The surface covered by this nanobody ran along a helical stretch of a bacterial ABM domain-containing protein, then across a loop and onto a strand. It mixed charged side chains with small hydrophobic patches and exposed backbone.

The target sequence: MSVHVLIERRFKGSPYPEHLQAIANFRIRAMEQGGYIRGETFVSREDPREVLVLSVWSSAEQWEKWLACEERRKLEEEMAAYLDGDSRIRVLRMAADYVSEAYSAGAGGE

The starting nanobody: QVQLVETGGGLVQPGGSLRLSCTASGFTYPIAGMTWYRQAPGKQRELVAVIALLTNTTNYTDSVRGRFTISRDNTKNMVYLQMNSLKPEDTAVYYCNVNFSRSWGQGTQVTVSS

Here is the predicted structure of the unmutated complex.
């Protein structure tokens, strides 16, 4: 079951190109791990210090192998110098998948 | 505010075992992963172990692989580090962390000496 991973980062100031390139470096290394499907980086129109990354992975296990990887940890530590607070990570599934599972196996009365 | 509390450190002989515990609280978002780090005097803090919390996927630094085991208790929001076959080189202050946060607890001292 695929998962969507949302990572929210707030920079100390408006990010320079090198900060956005550091996020692109995460994606390049993530693409070398199994299970990566796609990703996109967004900058908030209301506050350009807020940057969101949405990525799609073939499974939670594949995402978590990347999350637990020492290389990812080192990249996150390098990024931390530019951030105003911690990166926030949410792992999401498609609403259609939730609905399908919620009504399966005859347990729909709950 | 995130709060991290490490316990379970102590003095042990080489070859011995110790189990560390970490309690994490104060989160406004789900915890994606928890880590153990350690820092010996005069050295940089280094990663020891990671557990990612959806599937309990784990990873370890090479120097502890096969000797240390990270695990968690879903019902108590606790993470453990079981340390076996301890060596003098494992002497350090051990810290836990969540989501690679910049917030740190006080740590717990592990001392391995004869």
């Amino acid at each position: 079951m695929s998962v969507h991973v949302l990572i929210e980062r707030r920079f100390k100031g408006s990010p320079y190109p090198e900060h956005l390139q550091a996020i692109a470096n995460f994606r390049i290394r993530a693409m070398e791990q199994g299970g990566y499907i796609r990703g996109e980086t967004f900058v908030s129109r209301e506050d350009p210090r807020e940057v969101l990354v949405l990525s799609v992975w073939s499974s939670a296990e594949q995402w978590e192998k990347w999350l637990a990887c020492e290389e990812r940890r080192k990249l996150e530590e390098e990024m931390a110098a530019y951030l105003d607070g911690d990166s926030r990570i949410r792992v999401l599934r498609m609403a259609a998948d939730y609905v399908s599972e919620a009504y399966s196996a005859g347990a729909g009365g709950e | 505010q995130v709060q991290l509390v490490e316990t379970g450190g102590g003095l042990v002989q080489p070859g011995g075992s110790l189990r560390l515990s970490c309690t994490a609280s104060g989160f406004t978002y789900p915890i994606a992963g928890m880590t153990w780090y350690r820092q010996a005097p005069g050295k940089q803090r280094e990663l020891v172990a990671v557990i990612a919390l959806l599937t309990n996927t784990t990873n370890y630094t090479d120097s502890v692989r096969g000797r240390f085991t990270i695990s968690r208790d879903n019902t108590k929001n606790m993470v453990y580090l079981q340390m076996n076959s301890l060596k003098p080189e494992d002497t350090a202050v051990y810290y836990c962390n969540v989501n690679f946060s910049r917030s740190w607890g006080q740590g717990t001292q592990v001392t391995v000496s004869s």

Residues are numbered sequentially along each chain, with no antibody numbering scheme. All structures and outcomes here were computed, and none was confirmed by experiment.

At the start, the binder's CDR2 lay against the target's helix from A60 to A68, CDR1 reached the strand around I89, and CDR3 extended from L67 and R73 to the loop holding D86. Each mutant was built from and compared with the reference, meaning the best design up to that point.

## Mutant 1: R102K

In CDR3, R102 hydrogen-bonded to the backbone of the target's A80 and L83, packed against A80, and used its own backbone to bond to D86. It also sat near a like charge, the target's K12.

The swap to lysine was predicted to be beneficial, and R102K was carried forward. Lysine kept the same contacts, including the proximity to K12, so they do not explain the gain. Its compact charged tip may simply have fitted better among the backbone carbonyls.

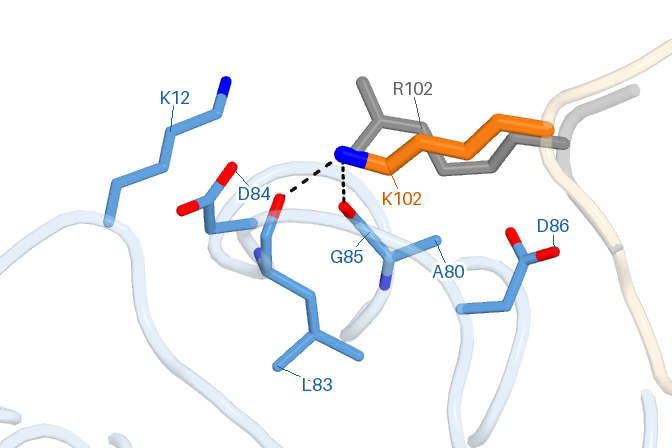
R102K, with the old side chain in gray, the new one in orange, and target residues including K12, A80, L83 and D86 in blue. Dashes in these pictures mark polar contacts in a single prediction; a bond that most other predictions lack is treated as absent in the text.

## Mutant 2: Y29K

The binder's Y29, in CDR1, hydrogen-bonded to the target's D86 and packed against D86 and R88.

Computed binding fell sharply with lysine, and the complex could no longer be modelled reliably. The edit removed a flat ring and put a positive charge where it could have met R88, either of which might have hurt.

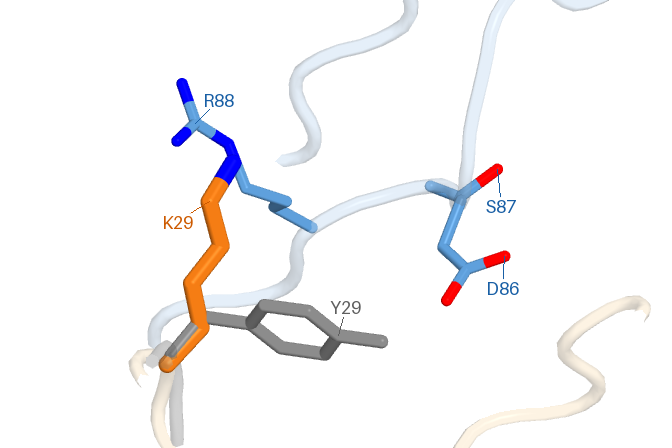
Y29K overlaid on the reference pose, beside target D86, S87 and R88.

## Mutant 3: L54G

L54 in CDR2 packed against the target's E64 and V91, while its backbone hydrogen-bonded to E64.

Glycine was predicted to be strongly deleterious, leaving the binder without a well-defined placement. Losing the side chain probably uncovered the hydrophobic patch at V91, and the added flexibility may have loosened the backbone that held E64.

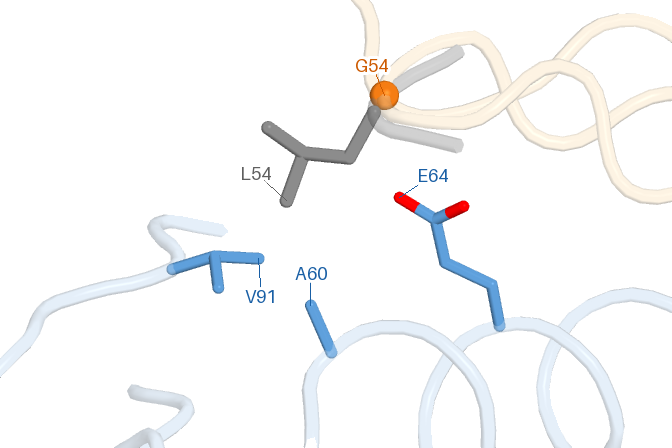
L54G with target A60, E64 and V91.

## Mutant 4: P30I/A52R/F100L/S101A

These edits spanned all three CDRs. P30 only grazed the target's I89 and R90, A52 rested on E64, F100 lay against R73 and E76, and S101 hydrogen-bonded to D86.

Together they sent computed binding far down, and no dependable pose emerged. Arginine may have been too large for the space by E64, or leucine a poor substitute for a ring against R73, but the blame could not be assigned to any one edit.

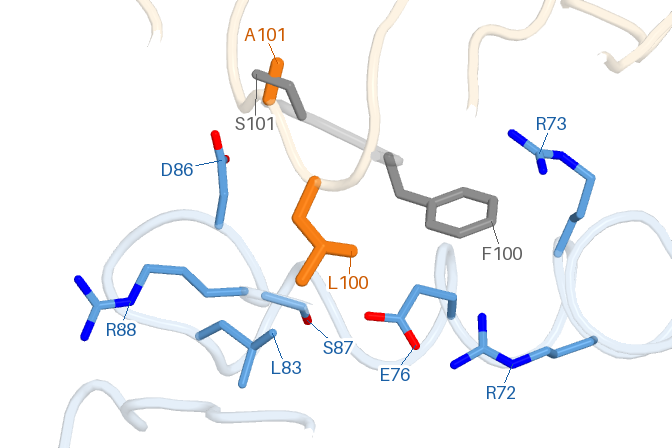
F100L and S101A overlaid on the reference pose, near target R73, E76 and D86.

## Mutant 5: L54I

This edit exchanged the binder's leucine, with its contacts to the target's E64 and V91, for a branched isomer.

The prediction was neutral, so leucine stayed. Isoleucine preserved both the packing and the backbone hydrogen bond to E64. Set beside the glycine result, this suggested that the position needed aliphatic bulk but tolerated some variation in shape.

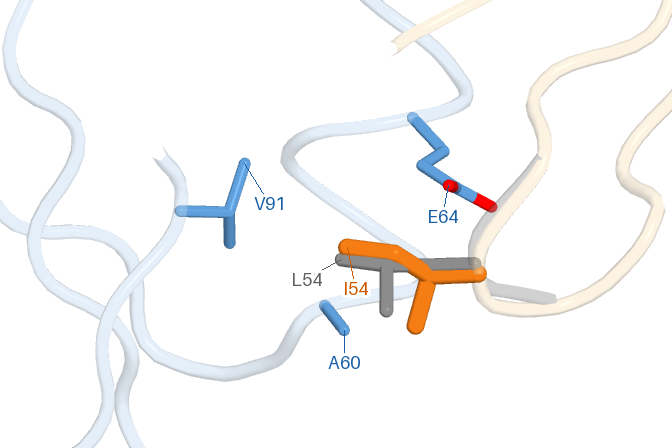
L54I with target A60, E64 and V91.

## Mutant 6: P30G

The CDR1 proline sat at the edge of the interface, making only glancing contact with the target's I89 and R90.

Replacing it with glycine was predicted to be highly deleterious, and the binder's position became uncertain. Such light contacts hardly account for that. Proline restricts the backbone, so its likelier job was to hold CDR1 in shape for the neighboring residues.

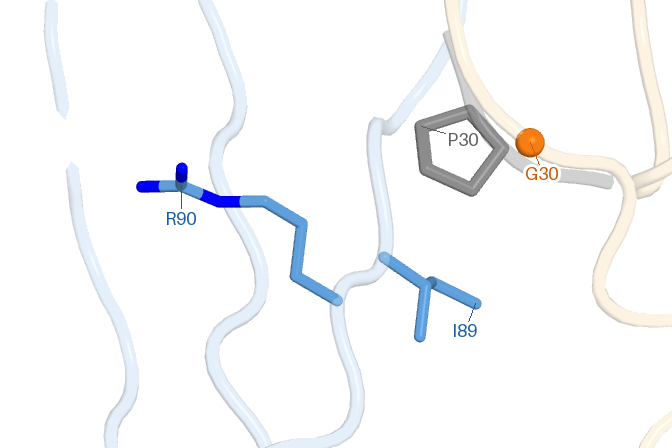
P30G overlaid on the reference pose, next to target I89 and R90.

## Mutant 7: S101N

In CDR3, S101 offered a hydrogen bond to the target's D86.

With asparagine, computed binding dropped steeply and the prediction settled on no convincing arrangement. Asparagine can donate hydrogen bonds too, so the size of the loss had no obvious explanation in the contacts.

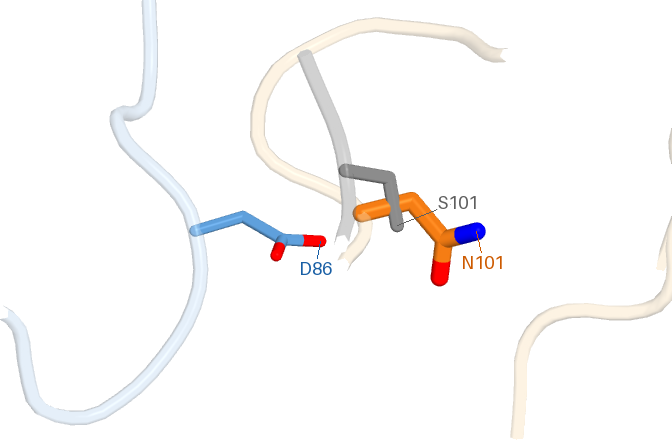
S101N overlaid on the reference pose, beside target D86.

## Mutant 8: A32L/L53A/L54F/T57D

The binder's A32 packed against the target's I89. In CDR2, the backbones of L53 and L54 bonded to E64, L54 also touched V91, and T57 lay on E64 and K65.

This combination was predicted to be severely deleterious and gave no trustworthy complex. Aspartate at 57 would have brought a negative charge close to E64, and the larger residues at 32 and 54 may have crowded the strand. None of these possibilities was isolated.

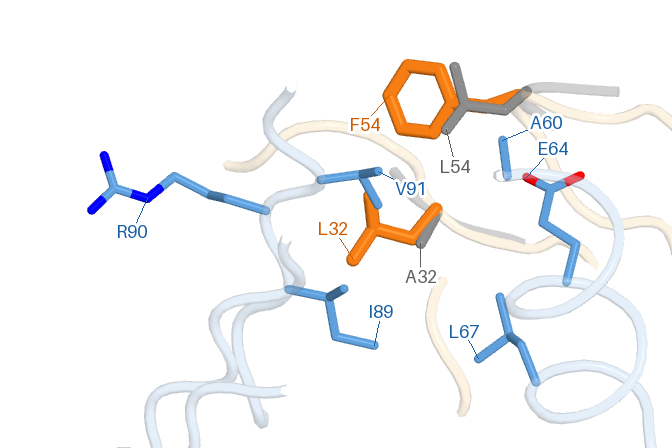
A32L and L54F overlaid on the reference pose, with target E64, L67, I89 and V91.

## Mutant 9: A32K/L53F/N56D/T57I

Before these edits, the binder's A32 touched the target's I89, the L53 backbone bonded to E64, N56 brushed E64, and T57 packed against E64 and K65.

Computed binding went down by a wide margin, although the complex could still be modelled. K32 remained on I89, I57 extended its packing to E61, and L54 picked up A60. However, F53 lost the backbone bond and, like D56, scarcely reached E64. The lost bond or the added acid near E64 may have outweighed the extra packing, though the edits could not be judged separately.

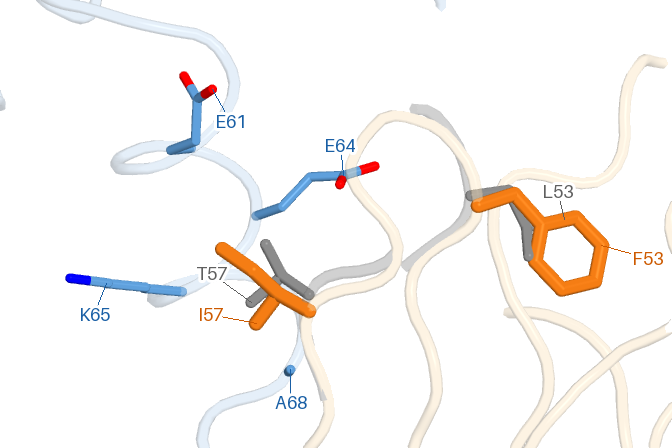
T57I and L53F with target E61, E64, K65 and A68.

## Mutant 10: A52D/L53F/L54P/F100V

The binder's A52, L53 and L54 all engaged the target's E64, with L54 also reaching V91. F100 rested against R73 and E76.

The set was predicted to be strongly deleterious, and the binding geometry was left unresolved. Several causes were plausible: aspartate could repel E64, proline has no backbone NH to donate to it, and valine offers R73 much less surface than a ring does.

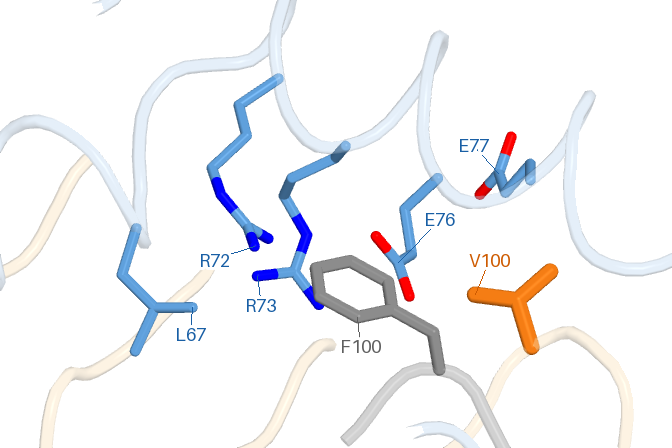
F100V overlaid on the reference pose, near target L67, R73 and E76.

## Mutant 11: T57V

T57 in CDR2 packed against the target's E64 and K65 with no hydrogen bond to either. Valine has nearly the same shape, with a methyl in place of the hydroxyl.

Computed binding went up, and T57V joined R102K in the reference. The packing partners were unchanged. Glutamate and lysine have nonpolar stems beneath their charged tips, and these probably suited a methyl better than a hydroxyl.

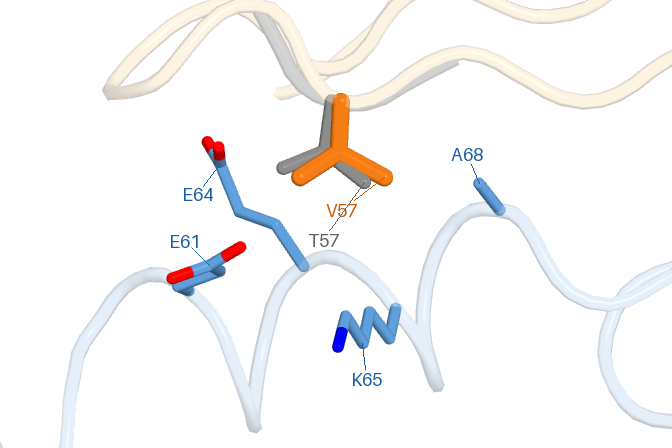
T57V with target E61, E64, K65 and A68.

## Mutant 12: S101H

Here histidine replaced the CDR3 serine that hydrogen-bonded to the target's D86.

The edit was predicted to be neutral and was not kept. H101 retained the bond and added packing against D86, while the binder's T35 gained a hydrogen bond to R73. These additions brought no clear benefit. Because histidine fitted, size alone was unlikely to explain the earlier asparagine result.

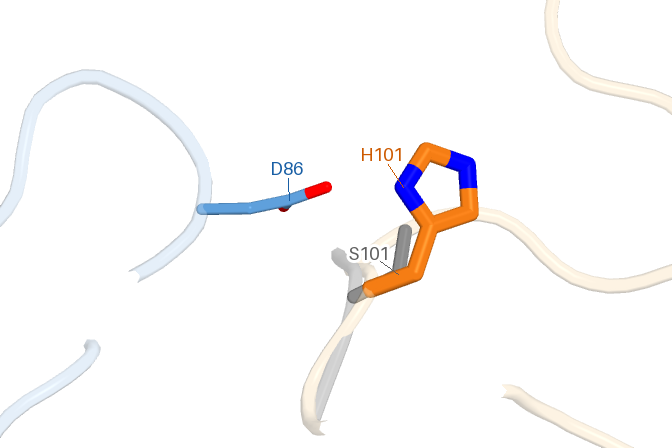
S101H beside target D86.

## Mutant 13: A32N/G33A/L53F/F100Y

In CDR1, A32 packed against the target's I89 and G33 grazed L67. The L53 backbone bonded to E64, and F100 lay on R73 and E76.

The combination was predicted to be beneficial, and all four edits entered the reference. N32 stayed against I89 and added a hydrogen bond to its backbone. Y100 bonded to the backbone of L67 and packed on L67 and R73, giving up E76. A33 still only skimmed L67, F53 kept the backbone bond to E64, and the binder's T55 gained packing on E61.

Meanwhile, the binder lost the hydrogen bonds from Y29 and S101 to the target's D86, and from Y37 to E77. Trading these for bonds to the target's less mobile backbone may have paid off, but no single edit could be credited. L53F had also appeared in mutants 9 and 10, and was evidently tolerable in different company.

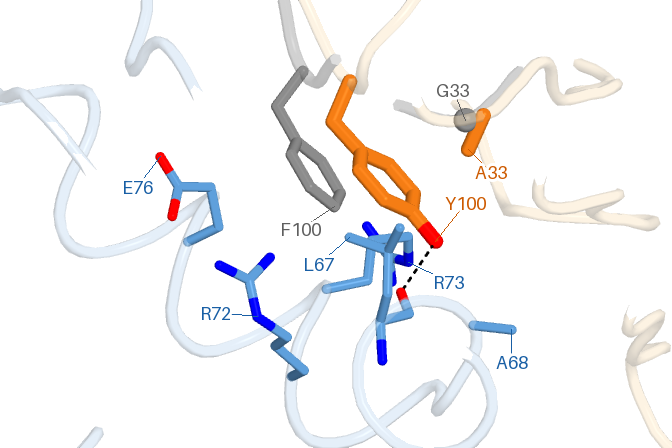
F100Y and G33A with target L67, A68, R73 and E76.

## Mutant 14: N59L

The binder's N59, at the end of CDR2, packed against the target's A68 and hydrogen-bonded to its backbone.

Leucine lowered computed binding, so asparagine remained. L59 still touched A68 but could not make the hydrogen bond. The exposed backbone there apparently favored a polar partner over a hydrophobic one of similar size.

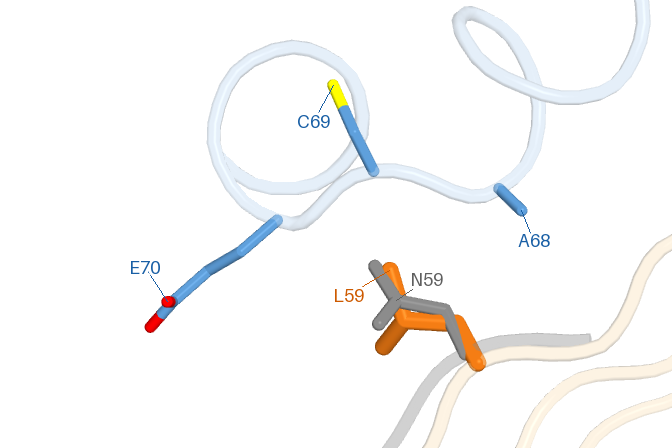
N59L with target A68, C69 and E70.

## Mutant 15: N32L

In the reference, N32 both packed against the target's I89 and bonded to its backbone.

The change was predicted to be deleterious and was dropped. Leucine kept the packing and lost the bond, much as it had at position 59. This supported a role for the N32 amide, though it did not show how much A32N had contributed to mutant 13.

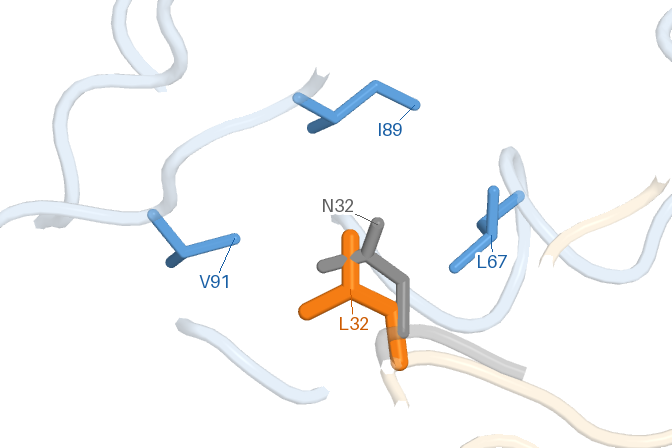
N32L with target L67, I89 and V91.

## Mutant 16: S101A

By this stage the binder's S101 had only a faint contact with the target's D86.

Computed binding was essentially unchanged with alanine, and serine was retained. A101 was equally peripheral, suggesting that the hydroxyl did little in this reference. That need not have held in mutant 4, where the same edit removed a serine that was bonded to D86.

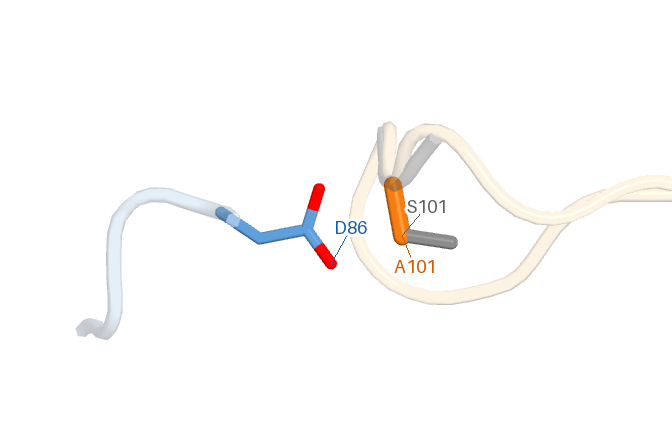
S101A beside target D86.

## Mutant 17: V57L

V57 in CDR2 lay across the target's E64 and K65.

Lengthening it to leucine was predicted to be neutral, and valine stayed. L57 packed on the same residues, and the binder's T55 gained packing against E64. Once the side chain was nonpolar, extra size seemed to add little.

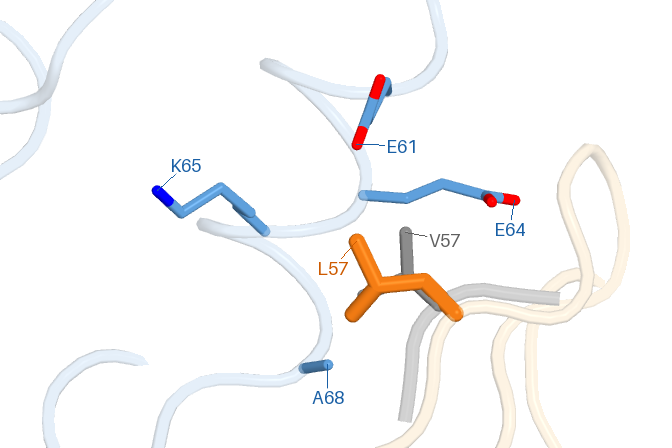
V57L with target E61, E64, K65 and A68.

## The best design and what the target wanted

The best design overall was mutant 13, carrying A32N/G33A/L53F/T57V/F100Y/R102K. Its interface was modelled with confidence, and its predicted binding was far better than that of the starting nanobody.

Its sequence: QVQLVETGGGLVQPGGSLRLSCTASGFTYPINAMTWYRQAPGKQRELVAVIAFLTNVTNYTDSVRGRFTISRDNTKNMVYLQMNSLKPEDTAVYYCNVNYSKSWGQGTQVTVSS

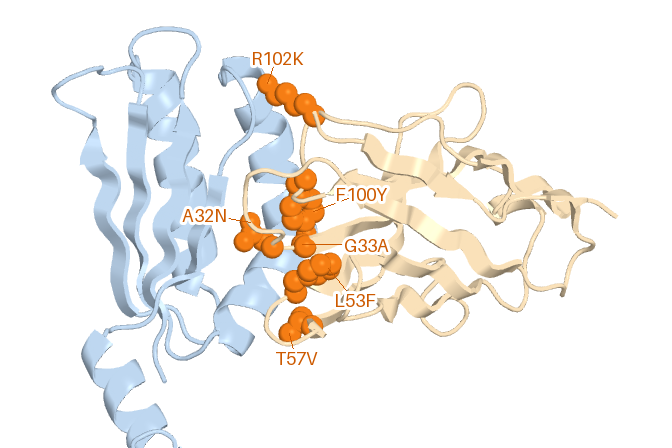
The whole final complex, with the target in pale blue, the binder in pale orange, and side chains that differ from the start as orange spheres.

The predictions favored a CDR2 wrapped around the target's E64, with hydrogen bonds from the backbone of binder positions 53 to 55 and from the T55 side chain. Around that anchor they preferred aliphatic side chains: leucine or isoleucine at 54 against V91, and valine or leucine at 57 against E64 and K65.

Elsewhere, the favored binder residues supplied polar groups to the target's backbone. N32 reached I89, N59 reached A68, and K102 reached A80, L83 and G85. Y100 bonded to L67 while packing on R73, alongside the framework's Y37 and L47, although that tyrosine was introduced only in combination.

The predictions argued against leucine at 32 or 59, glycine at 30 or 54, and lysine at 29. Position 101 accepted histidine or alanine in the designs where each was tried alone, but not asparagine. Acidic residues near E64 also looked risky, with the caveat that they appeared only alongside other edits.